The binder covered a mostly helical face of a fungal ACB domain-containing protein from Leotiomyceta, where a patch of aliphatic and aromatic side chains lay between charged residues and neighbouring loops. The binder was a nanobody (VHH), numbered here sequentially along its chain and not by an antibody scheme. All structures and binding effects below were computed, not observed.

Target sequence: MPVPKTPEFEAAVVASRKLVSKPSDDELLEMYALFKQGTQDPPFEEAPKPGTFDFKGKYKHSSWKKLVDEGLSPEDAQIKYVELIEKLKEKYGYDEGKEPEQVGGK

Starting nanobody: DVQLQASGGGSVQAGGSLRLSCVASQNIDDFIMMGWYRQVPGSQRERVALIIDDWPYYAGSVEGRFTISRDNAKNSIYLQMNNLKPEDSAVYYCRALDSTEYWGQGTQVTVSS

Modelled complex:
Amino acid sequence: MPVPKTPEFEAAVVASRKLVSKPSDDELLEMYALFKQGTQDPPFEEAPKPGTFDFKGKYKHSSWKKLVDEGLSPEDAQIKYVELIEKLKEKYGYDEGKEPEQVGGK
Amino acid sequence: DVQLQASGGGSVQAGGSLRLSCVASQNIDDFIMMGWYRQVPGSQRERVALIIDDWPYYAGSVEGRFTISRDNAKNSIYLQMNNLKPEDSAVYYCRALDSTEYWGQGTQVTVSS
Repeated sequence: MPVPKTPEFEAAVVASRKLVSKPSDDELLEMYALFKQGTQDPPFEEAPKPGTFDFKGKYKHSSWKKLVDEGLSPEDAQIKYVELIEKLKEKYGYDEGKEPEQVGGK
Repeated sequence: DVQLQASGGGSVQAGGSLRLSCVASQNIDDFIMMGWYRQVPGSQRERVALIIDDWPYYAGSVEGRFTISRDNAKNSIYLQMNNLKPEDSAVYYCRALDSTEYWGQGTQVTVSS
């Protein structure tokens, strides 16, 4: 079942699209992992993904799997997502006047 | 060795549309992320869009106008570019990331006013 988004989490998702400079690859993977863990749409165990069985021995979703293995609840993942976006706003600047745009992952 | 082949560039008038394609030489499920970057002469490459699984992320300047997608069966990602503007003119590059970074050859997009 999808996890309801808190108002703070929803605001952070919008804010992530208003950063002045661009997050690094690692920061984007962290955003992805916290978003997926926080929304559970679908949950990790139901997601169409390799998990631990990539060719070449690489774990395609190691960032998300790490959160699952640590037992991070969806509620806490949403809180950490908000904290991450606040950090990124400080690091990269934020344009409060920018209109939010549609995100493909909804 | 990974090869990425980008195509679909061309010349269009402002307001027009183009669809870029990037075909990988191997299964794109092997990559952590894939995306599109663009570069205007004299500037650094800038990220346009990326996709991690089904999670897309867009530069603010293209949100609402561009859509990234993937087709695992064809080992490809695409960039649908709508409502093109002269400032979208650039060489567009496909990028894939695993433990290392791979780039395709660029494809030129030219948007005239």

In the starting model, CDR2 lay across target L28, L29, M31, Y32 and F35, while CDR1 met target D25 and L29. CDR3 also reached target D25, and framework R47 hydrogen-bonded to the backbone of target P23. Every mutation was in the binder, and each design was compared with the parent, meaning the best design up to that point.

## Design 1

W55F changed the CDR2 tryptophan that rested against target M31, Y32 and F35. Predicted binding was greatly reduced, and the model could not place the binder with confidence. Phenylalanine is aromatic too, but probably covered too little of this patch to replace the larger indole.

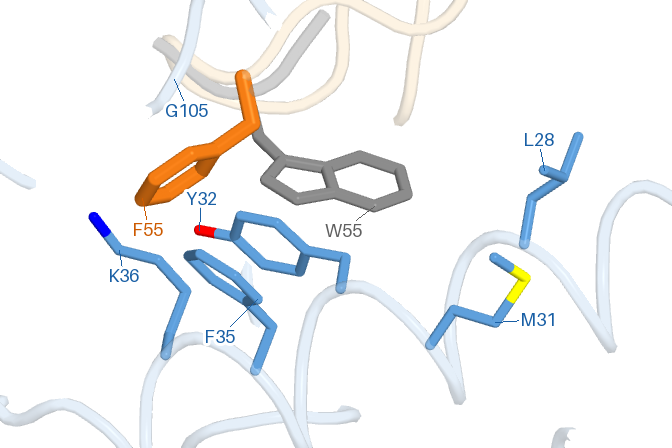
W55F, laid onto the parent's pose near target M31, Y32 and F35, with the old side chain gray, the new one orange and target residues blue. Only one of the repeated predictions is pictured each time, with dashes for its possible hydrogen bonds; the description keeps to bonds found in a majority of the models.

## Design 2

M33R/Y58N/L97A/S99Y touched all three CDRs. M33 had contacted target D25 and L29, L97 had met target D25, and Y58 and S99 had no lasting partners. The set was predicted to be strongly deleterious, leaving no reliable pose. Arginine may have been too polar beside target L29, though no single mutation could be blamed.

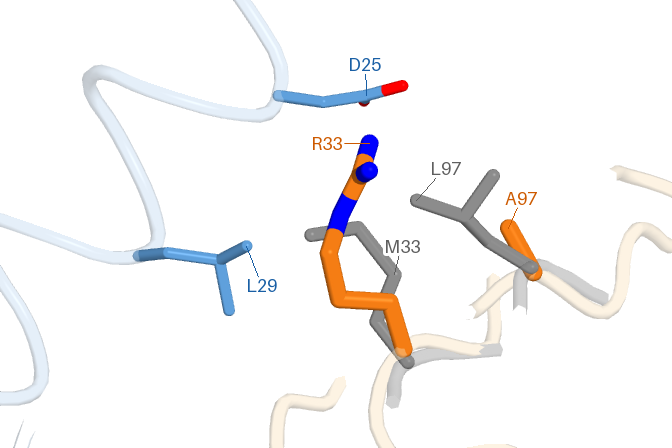
M33R and L97A, superimposed on the parent's pose with target D25 and L29.

## Design 3

In I52M/D53N/R95K/S99Q, I52 had leaned on target L29 and Y32, while D53 had hydrogen-bonded to target Y32 and paired with target K60. R95 had formed a salt bridge with target D25, and S99 had no steady contact. By the model, this design was far less likely to bind, and its placement was uncertain. Though fairly conservative, the mutations altered shape, charge and reach together.

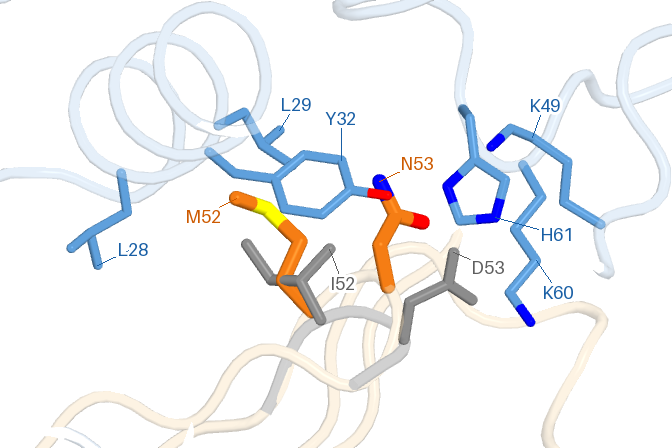
I52M and D53N in the parent's pose, near target L29, Y32 and K60.

## Design 4

D29S/F31Y/D53S/Y57Q changed D29, which had grazed target D54 and K60, F31, which had grazed target K60, and D53, the partner of target Y32 and K60. Y57 had touched target L28 and M31 and hydrogen-bonded to the backbone of target S16. Predicted binding fell sharply, with no dependable pose. Removing the aspartate at 53 and the ring at 57 could each have contributed.

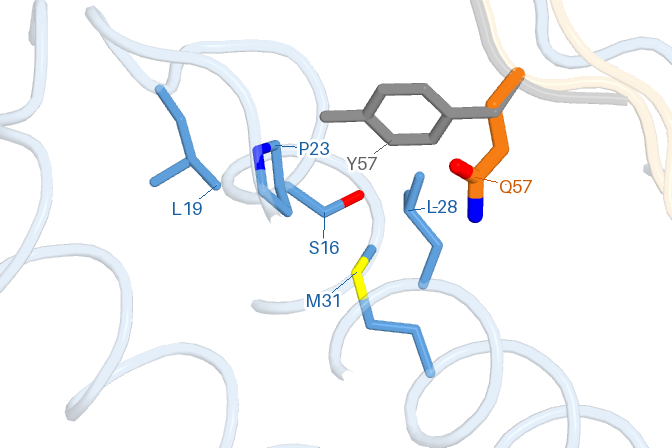
Y57Q, overlaid on the parent's pose beside target S16, L28 and M31.

## Design 5

D29E lengthened the CDR1 acid that had brushed target D54 and K60. It was predicted to be neutral and was not carried forward. The glutamate only skimmed target P50, consistent with a peripheral position that had room for an extra methylene.

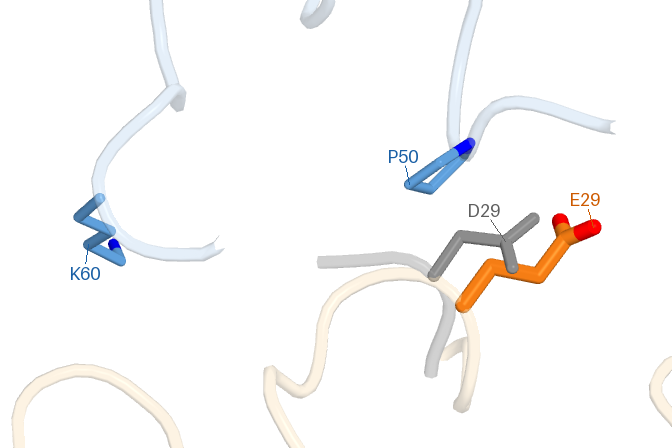
D29E with target P50 and K60.

## Design 6

D29S/W55F/P56T/D98G combined the tryptophan over target M31, Y32 and F35 with more peripheral sites. D29 had been at the edge of target D54 and K60, D98 had grazed target K56, and P56 had no regular partner. The combination was predicted to be highly deleterious, and no convincing pose emerged. W55F had done as much alone, so it may have been sufficient here.

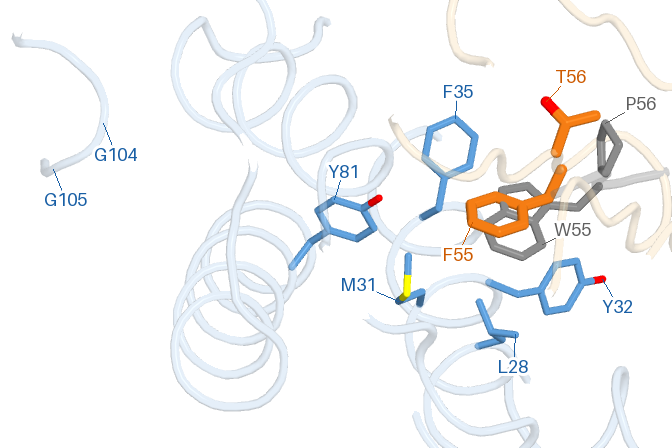
W55F and P56T near target M31, Y32 and F35.

## Design 7

Of the residues changed in N27F/D30K/M33N/P56S, only M33 had steady contacts, with target D25 and L29. The model made binding much less likely and gave no trustworthy arrangement. Asparagine offered less nonpolar surface at 33, but the charge reversal at 30 or the loss of proline's rigidity might also have mattered.

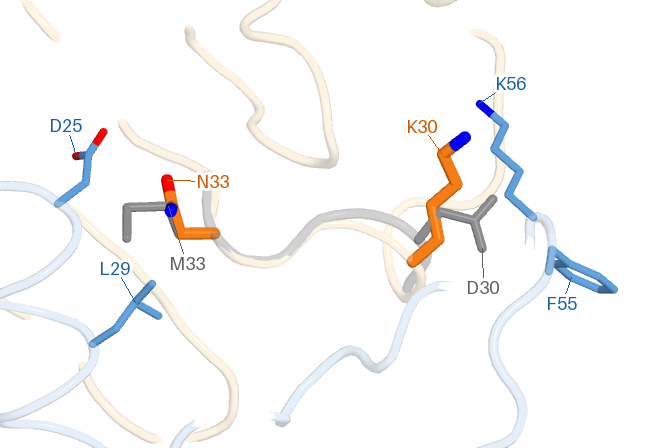
M33N and D30K, placed on the parent's pose with target D25, L29, F55 and K56.

## Design 8

D29N/I52V/D53S/Y57N changed peripheral D29 and shortened three CDR2 side chains. I52 had met target L29 and Y32, D53 target Y32 and K60, and Y57 target S16, L28 and M31. Predicted binding was much reduced, and the binder's position was unresolved. The smaller residues together probably left the patch poorly covered.

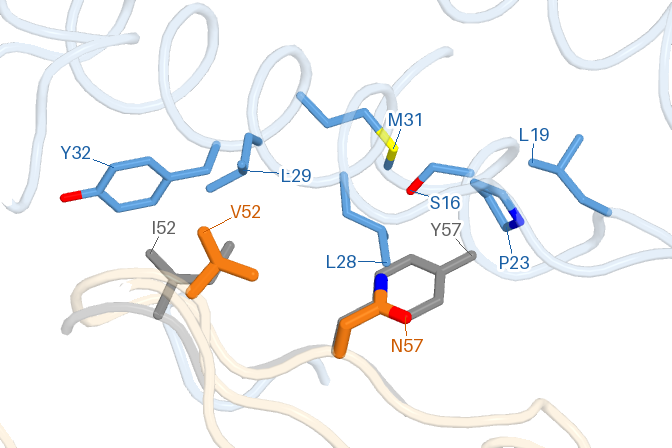
Y57N and I52V on the parent's pose, near target S16, L28, L29, M31 and Y32.

## Design 9

F31W enlarged a CDR1 ring that had made only glancing contact with target K60. The mutation was predicted to be strongly deleterious, with no settled pose. The contacts did not explain this, although the bulkier ring might have disturbed the loop itself.

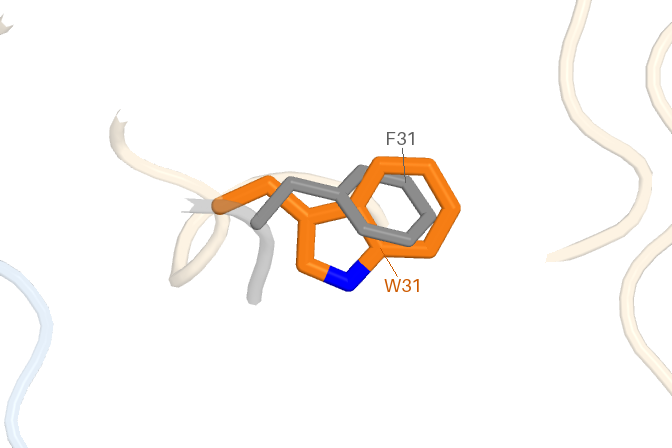
F31W, laid onto the parent's pose, with no target residue close enough to draw.

## Design 10

M33F put a ring where methionine had lain against target D25 and L29. This design was far less likely to bind, by the model, and could not be positioned reliably. Hydrophobicity alone was evidently insufficient, perhaps because the site could not fit a broad, rigid side chain.

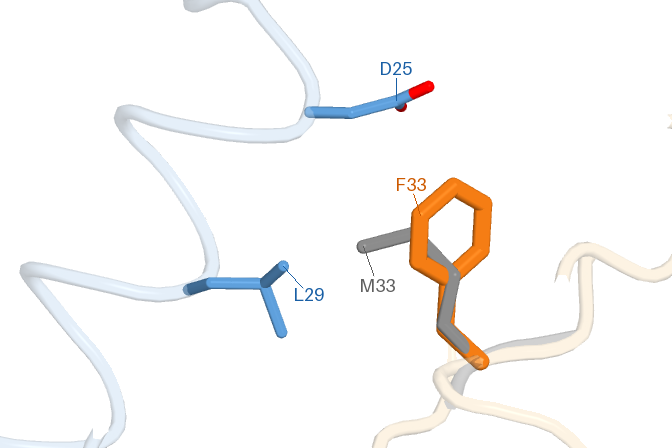
M33F, superimposed on the parent's pose beside target D25 and L29.

## Design 11

D30Y replaced a CDR1 aspartate that had no consistent target contact. Predicted binding dropped steeply, and the pose became uncertain. No lost contact accounted for this, so an effect on loop shape or charge was only a guess.

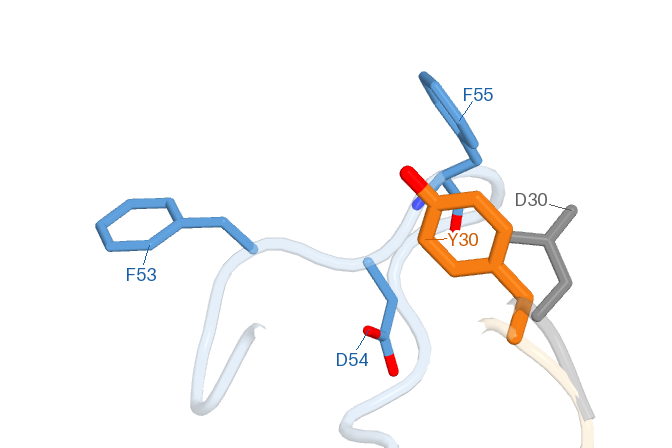
D30Y in the parent's pose, with target F53, D54 and F55.

## Design 12

I52L moved the branch point of the side chain that sat against target L29 and Y32. It was predicted to be severely deleterious, and no credible pose was found. Since the two residues are isomers, shape was the likely cause, whether through fit to the target or the preference of β-branched isoleucine for an extended backbone.

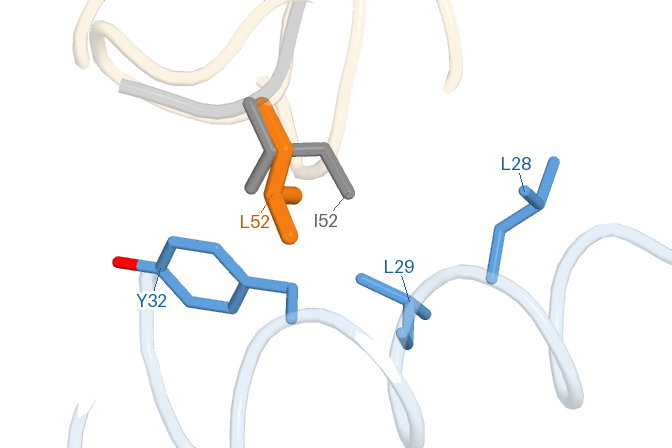
I52L, overlaid on the parent's pose near target L28, L29 and Y32.

## Design 13

F31V/I52H/D53T/R95P replaced F31 at the fringe of target K60, I52 on target L29 and Y32, D53 at target Y32 and K60, and R95 opposite target D25. Binding was much less likely in the model, which offered no firm placement. Salt-bridge partners were removed, position 52 became polar, and proline may have strained the base of CDR3, but these effects could not be separated.

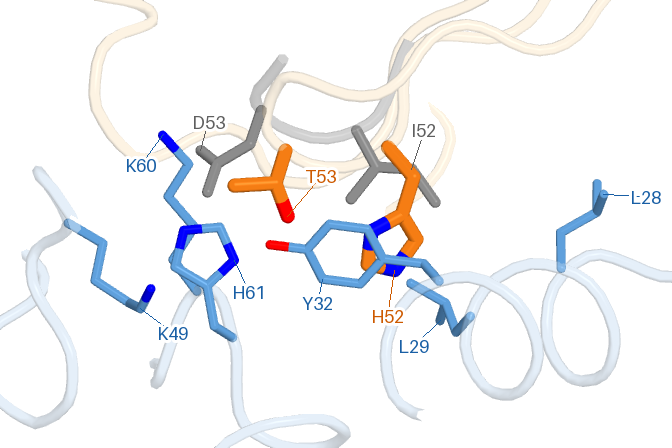
I52H and D53T, placed on the parent's pose with target L29, Y32 and K60.

## Design 14

In D29L/Y57H/Y58L/A59E, D29 had lightly touched target D54 and K60, and Y57 had contacted target L28, M31 and the backbone of S16. Neither Y58 nor A59 had a steady partner. Predicted binding was improved, and this design became the parent.

Binder E59 now lay against target K22, while binder L29 brushed target P48 and P50. H57 kept the contact with target L28 but not those with M31 and S16, L58 had no lasting contact, and L97 lost its contact with target D25. An acid beside a lysine and a leucine near prolines were both plausible gains, but neither was tested alone.

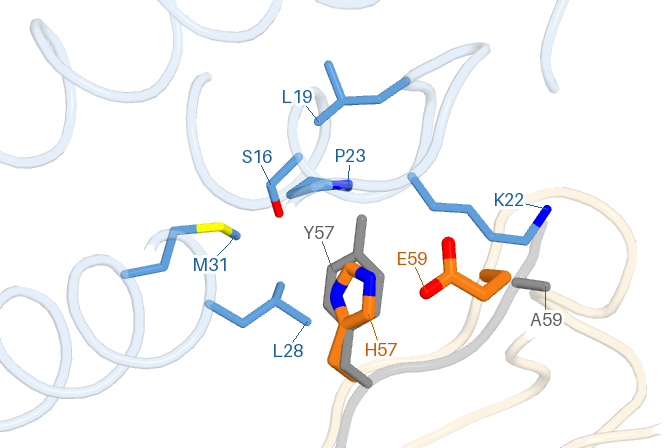
Y57H and A59E with target S16, K22, L28 and M31.

## Design 15

I52L was tried on the new parent, where isoleucine still met target L29 and Y32. Predicted binding was greatly reduced. This time the leucine was modelled against the same target residues, so the contacts did not explain the loss. The result on both backgrounds suggested a need for isoleucine's particular shape.

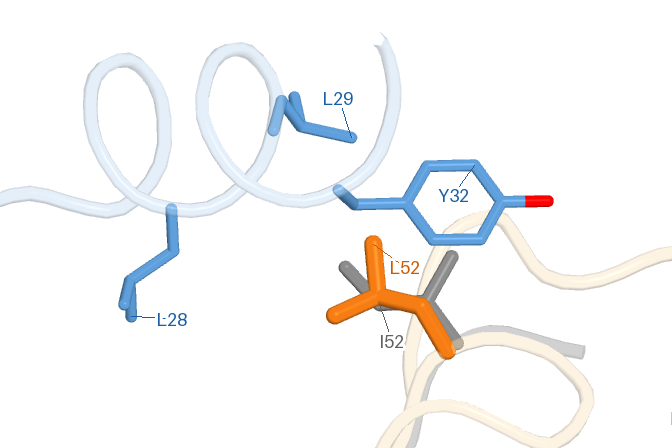
I52L beside target L28, L29 and Y32.

## Design 16

M33L replaced the methionine against target D25 and L29. The mutation was predicted to be beneficial and was carried into the parent. Leucine kept both contacts, and binder D30 gained a backbone hydrogen bond to target K58. A compact aliphatic side chain, less flexible than methionine and less bulky than phenylalanine, may have seated CDR1 better.

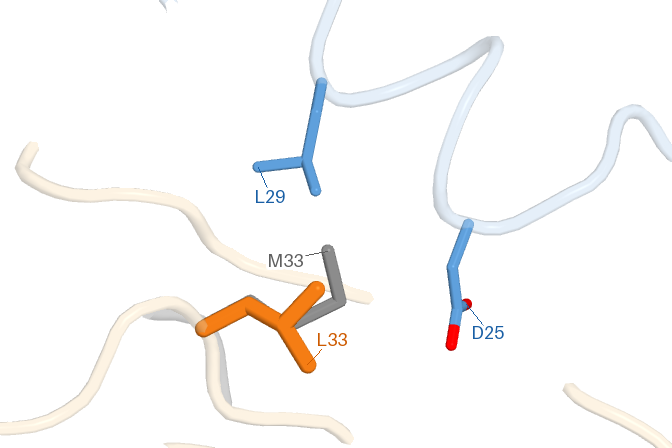
M33L with target D25 and L29.

## Design 17

L33K put a positive charge in place of the leucine touching target D25 and L29. By the model, the design was far less likely to bind, and it lacked a reliable pose. Although target D25 was a possible partner, the site seemed to need nonpolar contact with target L29 more, in keeping with the designs containing arginine or asparagine here.

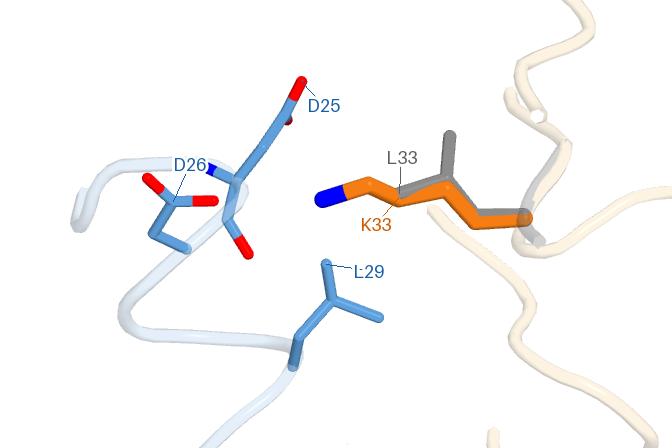
L33K, laid onto the parent's pose near target D25, D26 and L29.

## The resulting nanobody

The best design overall was design 16, which carried D29L/M33L/Y57H/Y58L/A59E. Its predicted binding was greatly improved over the start, though the modelled interface was only moderately confident.

Final sequence: DVQLQASGGGSVQAGGSLRLSCVASQNILDFILMGWYRQVPGSQRERVALIIDDWPHLEGSVEGRFTISRDNAKNSIYLQMNNLKPEDSAVYYCRALDSTEYWGQGTQVTVSS

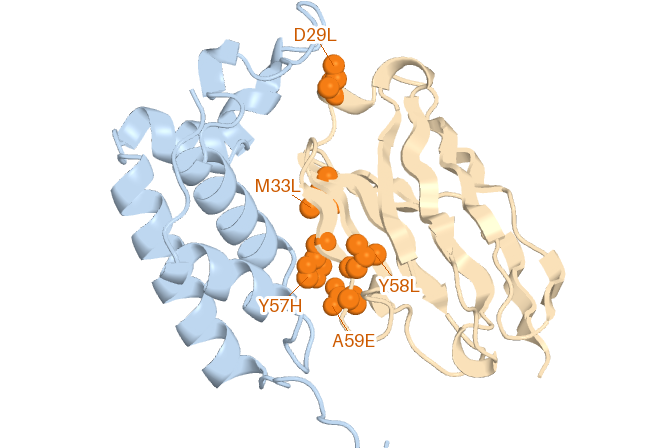
The whole final complex, with the target pale blue, the binder pale orange and side chains that differ from the start as orange spheres.

## What the target wanted

The predictions favored close nonpolar contact with the target's helical patch. Binder W55 covered target L28, M31, Y32 and F35, I52 met target L29 and Y32, and I32 and L33 gathered at target L29. Single mutations supported the large indole at 55, isoleucine at 52 and a medium-sized aliphatic residue at 33, preferably leucine. Histidine at 57 served against target L28, at least alongside its companion mutations.

Around this patch, the final model had complementary polar partners. Binder R47 and R95 formed salt bridges with target D25, binder D54 with target K36, and binder E46 with target K22, which E59 also touched. Binder D53 hydrogen-bonded to target Y32, R47 to the backbone of target P23, and D30 made its backbone hydrogen bond with target K58. None of these pairings was shown individually to be necessary.

The predictions argued against phenylalanine at 55, leucine at 52, and phenylalanine or lysine at 33. They also disfavored tyrosine at 30 and tryptophan at 31, although those positions had little direct contact at the start. Every design that replaced D53 or R95 was predicted to bind far worse, always with other mutations present. Position 29 appeared more tolerant, so the predictions favored exploring that edge while preserving the shapes of the central side chains.